Interviewer: The target is a probable bacterial nicotinate-nucleotide adenylyltransferase.

Target sequence: MRKIGLLGGTFDPVHNGHIEIAYSFINSGFIDELWILLTPFPPHKLGEKHVPYEKRLSMLKAAFSDTDFKILSIEKELPKPSYTYRTIQILKENNPDTFFYFCLGEDSLAQFHTWKHFEEILDEAELLVAKRPQSDHKNVDNEILSKTTFVEHTPIEVSSSAIRDRISEIKFLKSNIPEQVYSIIEKENLYR

Starting minibinder: MLTSEEQFARLVELFREAKERHGGDKAAIVAAFLAASAELKDDYAERNGIDPDLLRMFFIHEYY

Predicted complex (target, then binder):
Amino acid sequence: MRKIGLLGGTFDPVHNGHIEIAYSFINSGFIDELWILLTPFPPHKLGEKHVPYEKRLSMLKAAFSDTDFKILSIEKELPKPSYTYRTIQILKENNPDTFFYFCLGEDSLAQFHTWKHFEEILDEAELLVAKRPQSDHKNVDNEILSKTTFVEHTPIEVSSSAIRDRISEIKFLKSNIPEQVYSIIEKENLYR
Amino acid sequence: MLTSEEQFARLVELFREAKERHGGDKAAIVAAFLAASAELKDDYAERNGIDPDLLRMFFIHEYY
């Protein structure tokens, strides 16, 4: 049975934090493949500090160009609302003999019980969770924890919003985004 | 009646207020945001055909 990790996000833009966590998942030995799900957020223009889906997709492909990771845009094409659990159901129907892990950071795991559809997600997949080496998850519901596998991960402290807010700081950008992504942002004057 | 853009701007404001109230305590920020935004968040998600679980992940990851 093939094991696939699903790593979702808006990637606006993709940055070195996303790269690092993706490698932690694939190098964990729990999955055979990592599939990256680009979500269609935001649903409307939020001003000049955000870029369209197609630009985010281009940057994402550039960031992972040296990997075997599969980049999916399926959620953009699904009937709305595109619930995560339905996306997983469709992926399972289209990929028989496959087991899916839904990949999360530990902050998302801490709040997973508040998701409206967390039970439906757990019916379709288990969780693969990146955690800091000495973190404690005693407060996570046992129903959720029983379907969770942990991967050790040392986070890079960067966020897409920090990159967007500091877009004019060349040293900051070059330290926190892949060179190929930086080149696209510069060439197309993105986030300005 | 607020537009979708106005609803979203209000959600951003509520998240900013939660950050100001709770400082660096991410769990407290998220809890305060979810409590303050409950009806608005769900109405916005339904109106725009968005999975509410993805909408909350968006705020945590993009505005924290």

Designer: All structures and binding outcomes here are computed predictions, not laboratory measurements.

Interviewer: What do D51Q and L54N do to the binder?

Designer: They are predicted to weaken binding. In the parent, the best design so far, loop residue Asp51 lies against the target's Tyr83 and hydrogen-bonds to the backbone and side chain of its Thr84. Binder Leu54 touches target Phe41. The mutant cannot be placed reliably, but glutamine may be too long for those bonds, and asparagine too polar for the ring.

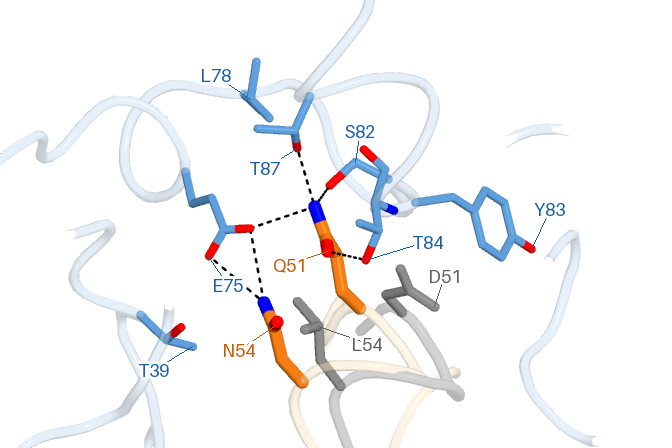
D51Q and L54N near target Tyr83 and Thr84, with old side chains gray, new ones orange and target residues blue. In every panel, a dashed line is a polar contact in that particular model; the text follows the consensus of the predictions, so the two can differ.

Interviewer: What about D42P, G49Q and D51Y?

Designer: That mutant comes out far behind in the prediction, with no clear binding position. It removes Asp51 and the salt bridge from binder Asp42 to target Lys116. Proline may also distort helix 3, and the loop may need the flexibility of Gly49.

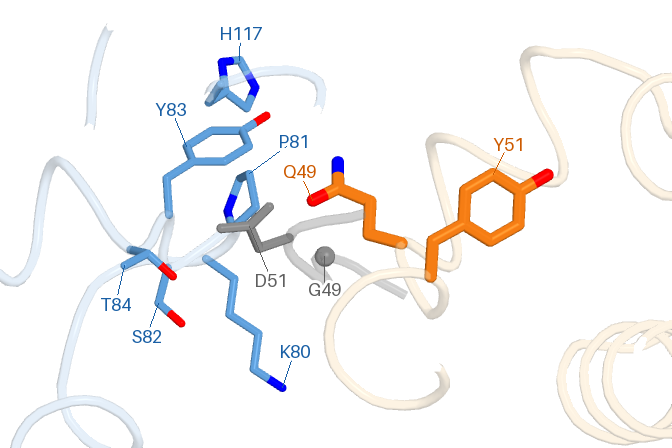
G49Q and D51Y overlaid on the parent's pose, near target Ser82, Tyr83 and Thr84.

Interviewer: And K26Y with D53V?

Designer: The modelled interaction gets much weaker. The parent's Lys26, in helix 2, pairs with target Asp107, while its Asp53, in helix 4, hydrogen-bonds to the target backbone at Lys116 and His117. The new contacts are uncertain, but tyrosine lacks the charge and valine's side chain cannot hydrogen-bond.

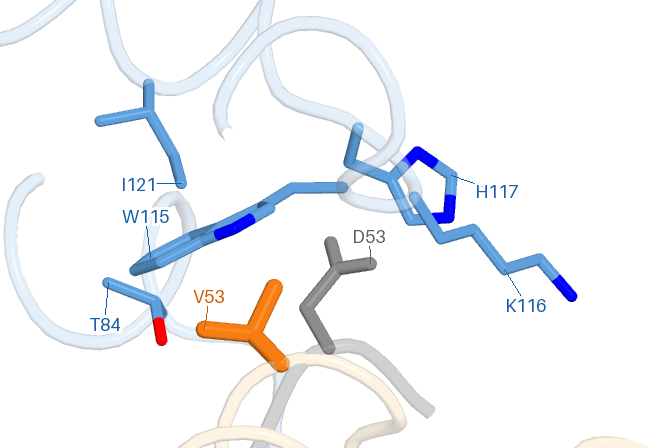
D53V beside target Trp115, Lys116 and His117.

Interviewer: How do I50L and D51M fare?

Designer: They make a poorer predicted binder, without a dependable pose. In the parent's loop, Ile50 rests on target Phe41 and Pro43. Leucine keeps that hydrophobic character, whereas methionine cannot replace aspartate's bonds to target Thr84. I suspect D51M, though the edits are not separated.

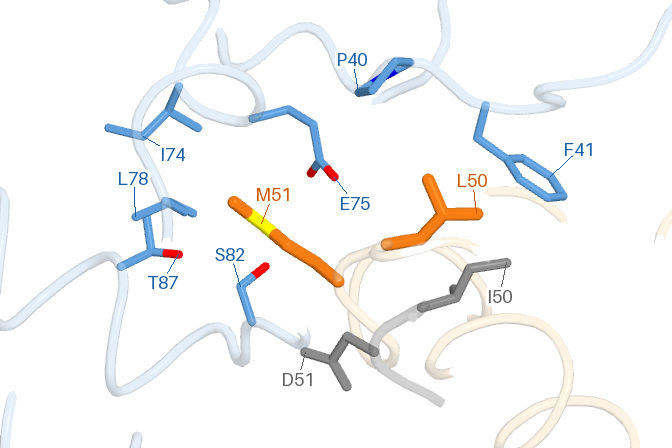
I50L and D51M with target Pro40, Phe41 and Ser82.

Interviewer: What happens with D53A, L55A and E62R?

Designer: Predicted binding weakens, and the placement becomes unclear. The parent's Glu62, in helix 4, hydrogen-bonds to target Thr10 and forms a salt bridge with target Arg164, which could repel an incoming arginine. The alanines remove Asp53's polar group and shorten Leu55, which only grazes target Phe41.

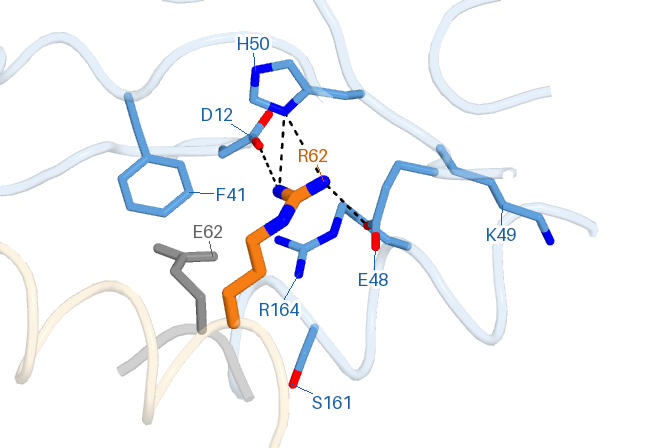
E62R near target Asp12, Ser161 and Arg164.

Interviewer: How about L55F with E62Q?

Designer: This pair is predicted to strengthen binding, and the mutant becomes the parent. Phe55 settles against target Phe41, plausibly because the larger ring reaches further. Gln62 gives up the salt bridge but still touches target Arg164, keeps the bond to Thr10, and adds hydrogen bonds to target Asp12 and His50. A neutral amide may suit a site holding both charges. Elsewhere, binder Phe58 gains contact with target Gly8 while Ile50 eases away from target Phe41. Neither edit can take sole credit.

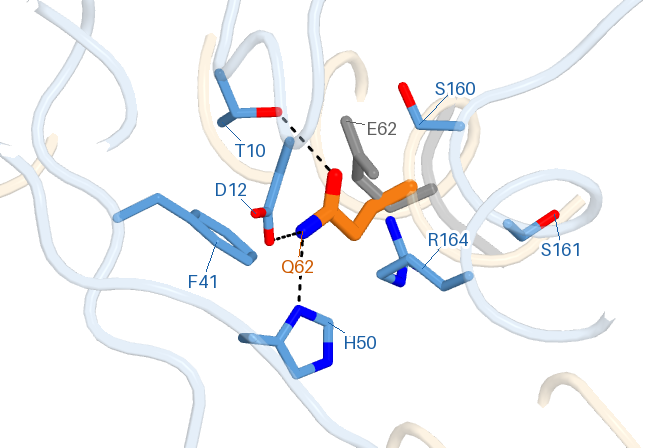
E62Q among target Thr10, Asp12, His50 and Arg164.

Interviewer: What do E46V, G49M and F58Y do to this parent?

Designer: They weaken the modelled interaction sharply, leaving the geometry unresolved. Binder Phe58, in helix 4, fits against target Gly8, Gly9, Thr10 and Thr39, where an added hydroxyl may lack room. Methionine could disturb Gly49's backbone bond to target Ser82. The parent's Glu46 makes only glancing contact.

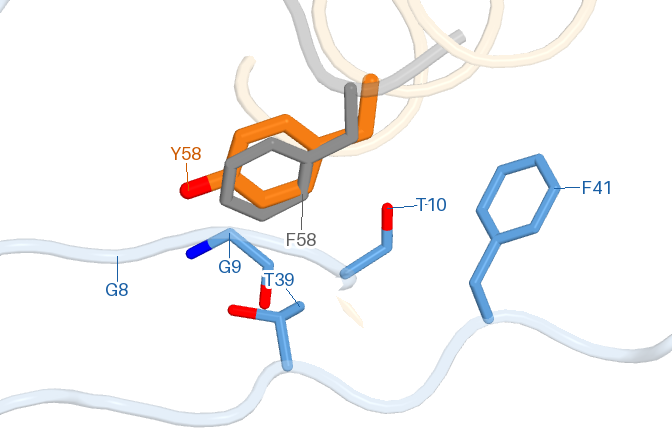
F58Y beside target Gly8, Gly9, Thr10 and Thr39.

Interviewer: And V12A, I50V and D53L?

Designer: The mutant is a far poorer predicted binder, with no trustworthy pose. The parent's Val12 and Ile50 have little direct hold on the target, so suspicion falls on replacing Asp53's hydrogen bonds with a greasy side chain. An effect on the binder's own fold is also possible.

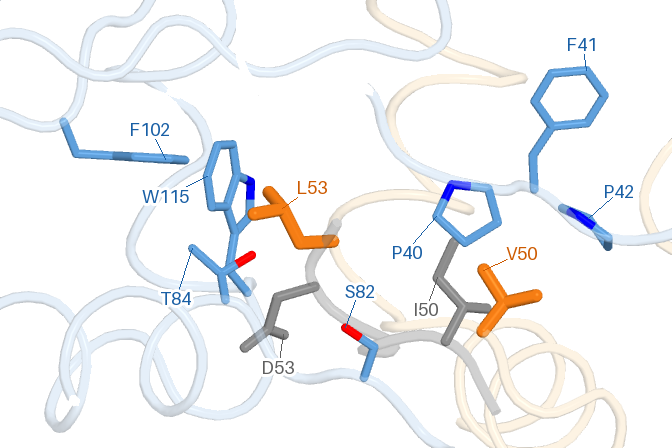
D53L and I50V with target Phe41, Thr84 and Trp115.

Interviewer: Where do F55R, H61N and Q62S land?

Designer: Far behind the parent in the prediction. With the placement uncertain, I can only infer that arginine is a poor substitute for the ring against target Phe41, and serine too short to span target Thr10, Asp12 and His50. Binder His61 has no consistent contact to lose.

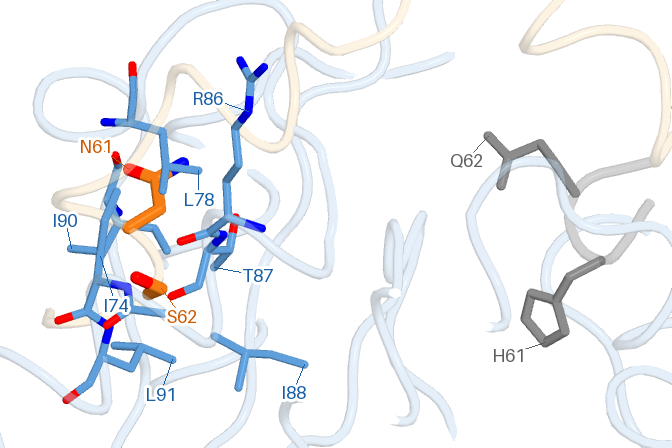
Q62S and H61N overlaid on the parent's pose, with target Arg86, Thr87 and Ile88.

Interviewer: What comes of E5N, D53E and F58Y?

Designer: Predicted binding drops steeply, and no clear arrangement emerges. Glutamate keeps Asp53's charge but may overshoot the target backbone at Lys116 and His117. However, F58Y could again be responsible, and the edit in helix 1 alters Glu5, which touches target His44.

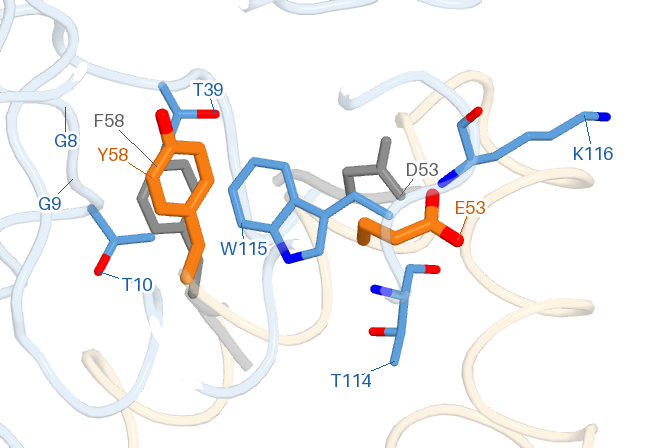
F58Y and D53E near target Gly8, Thr10, Trp115 and Lys116.

Interviewer: What about D42I with F58R?

Designer: The modelled interaction becomes much weaker. Isoleucine removes an acid beside target Lys116, and arginine brings a charge to the uncharged patch around target Gly8 and Thr39. Either could be costly, though there is no reliable structure to show it.

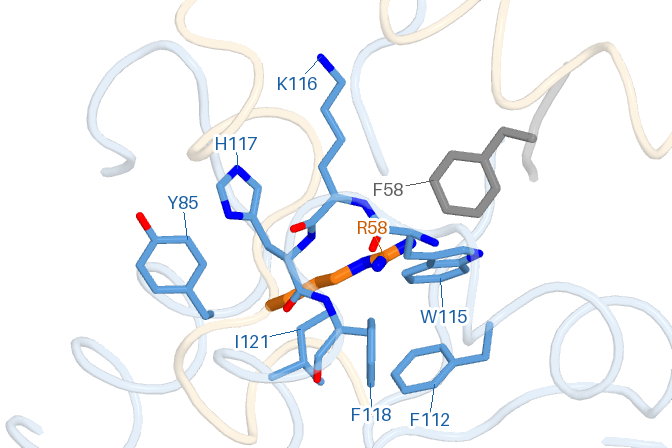
F58R overlaid on the parent's pose, with target Tyr85, Phe112 and Trp115.

Interviewer: How do F8N, D51K and Y63N compare?

Designer: They are predicted to weaken binding greatly, and the pose is undefined. Binder Phe8 loses the ring that meets target Phe41, while lysine seems unable to mimic Asp51 at target Thr84, being long and positive. The parent's Tyr63 only brushes target His50 and Ser161.

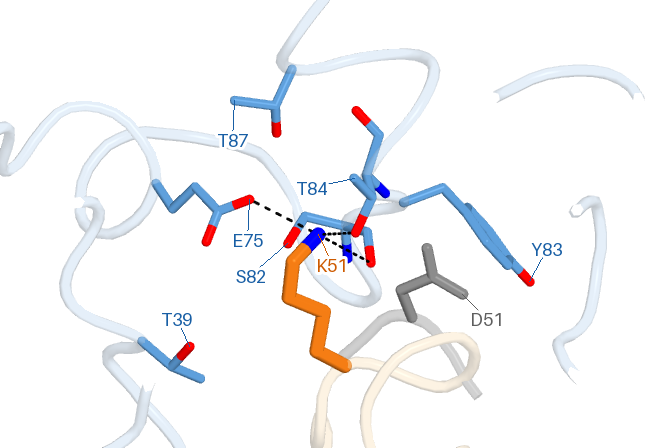
D51K near target Ser82, Tyr83 and Thr84.

Interviewer: And V12N, E46V and D51F?

Designer: This is a much poorer predicted binder, with no settled position. Of the parent residues replaced, only Asp51 engages the target closely, and phenylalanine cannot supply its hydrogen bonds to target Thr84. Each replacement of Asp51 so far accompanies a loss, though always alongside other edits.

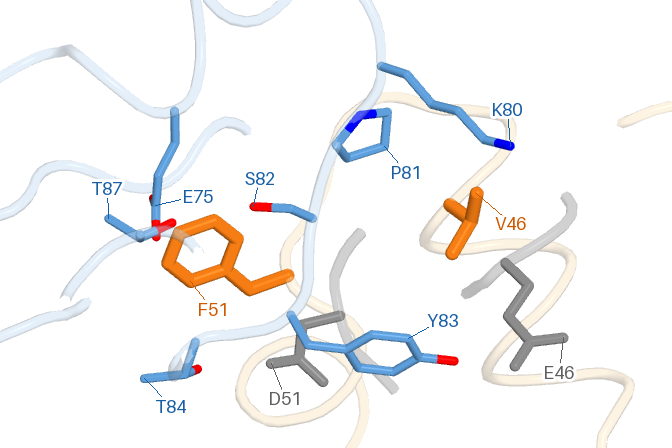
D51F and E46V with target Ser82, Tyr83 and Thr84.

Interviewer: What is the effect of D53A, M57R and F58L?

Designer: A large loss of predicted binding. The parent's Met57 lies against target Leu104, Ser108 and Trp115, a mostly hydrophobic surface unlikely to welcome arginine. Alanine removes Asp53's hydrogen-bonding group, and leucine may underfill Phe58's site. The mutant's own contacts cannot be assigned.

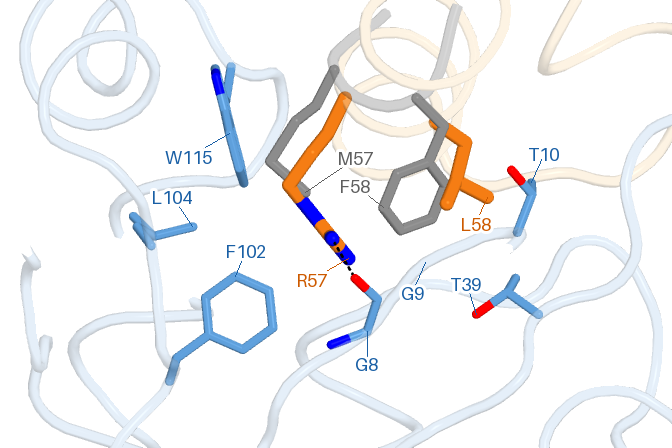
F58L and M57R near target Gly8, Thr10, Leu104 and Trp115.

Interviewer: What do F8Y, H61D and Q62Y give?

Designer: Predicted binding is about the same, so the parent stays. Tyr8 trades target Phe41 for Pro42, His44 and Leu46. Tyr62 still lies against target Asp12, His50 and Arg164 but lacks glutamine's side-chain hydrogen bonds, while Asp61 picks up a bond to target Thr10. The gains and losses may cancel.

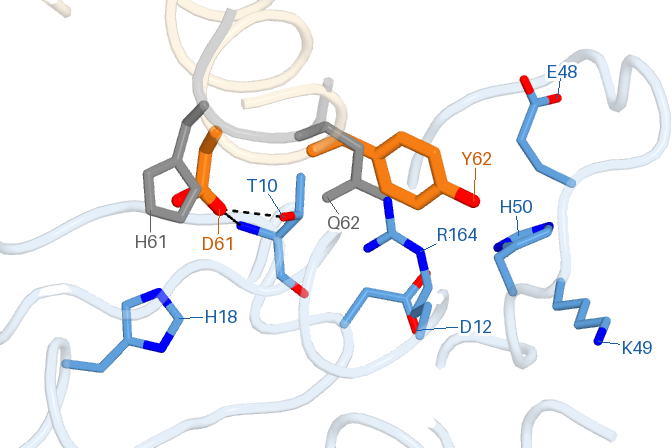
Q62Y and H61D among target Thr10, Asp12, His50 and Arg164.

Interviewer: And F8Y and Q62Y with D53N?

Designer: That mutant comes out ahead in the prediction, and all three edits carry forward. Tyr8 leaves target Phe41 for Pro42, His44 and Lys45. Tyr62 exchanges glutamine's side-chain bonds for a hydrogen bond to target Lys45 and stays against Arg164. Asn53 keeps the bond to the backbone of target Lys116, loses that to His117, and gains one to Thr84.

Binder Glu46 also bonds to target Tyr83, although Phe55 and Met57 lose some packing. Comparison with the previous mutant suggests that asparagine helps, perhaps by keeping aspartate's size while adding a hydrogen-bond donor, but the two also differ at position 61.

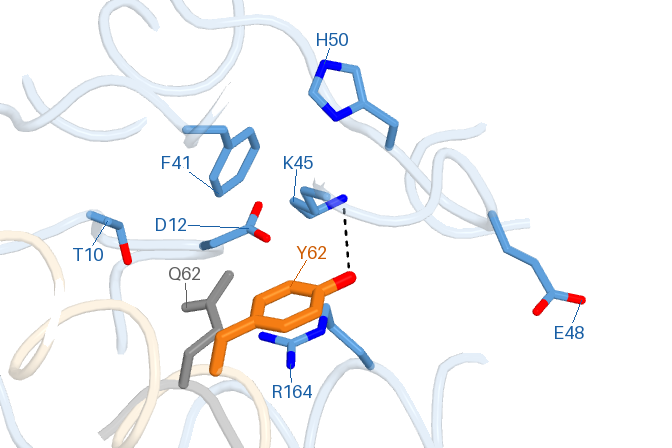
Q62Y with target Asp12, Lys45, His50 and Arg164.

Interviewer: Which design ranks highest overall?

Designer: The one carrying F8Y, D53N, L55F and E62Y relative to the start. It is a far better predicted binder than the starting design, and its interface is modelled with confidence.

Its sequence: MLTSEEQYARLVELFREAKERHGGDKAAIVAAFLAASAELKDDYAERNGIDPNLFRMFFIHYYY

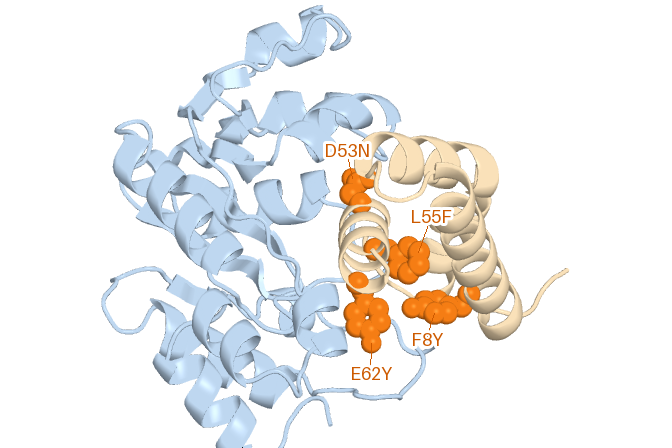
The final complex, with the target pale blue, the binder pale orange and side chains that differ from the start as orange spheres.

Interviewer: What does this target want from a binder?

Designer: The predictions favor an interface built on helix 4 and the loop before it, with short polar side chains at binder positions 51 and 53. Asp51 bonds to target Thr84, and asparagine or aspartate at 53 meets the backbone of target Lys116.

Hydrophobic residues sit alongside: Met57 on target Trp115, Phe58 by target Thr10 and Phe41, and Phe55 by target Pro42. Tyr8 and Tyr62 both meet the target loop around Lys45, and glutamine also serves at 62, suggesting a preference there for a sizeable, neutral side chain that can hydrogen-bond.

The predictions disfavor larger residues at 51, hydrophobic or longer ones at 53, replacing Phe58, and arginine at 55, 57 or 62. These preferences are inferred from combined edits, so they are firmest where the pattern recurs, at 51, 53 and 58.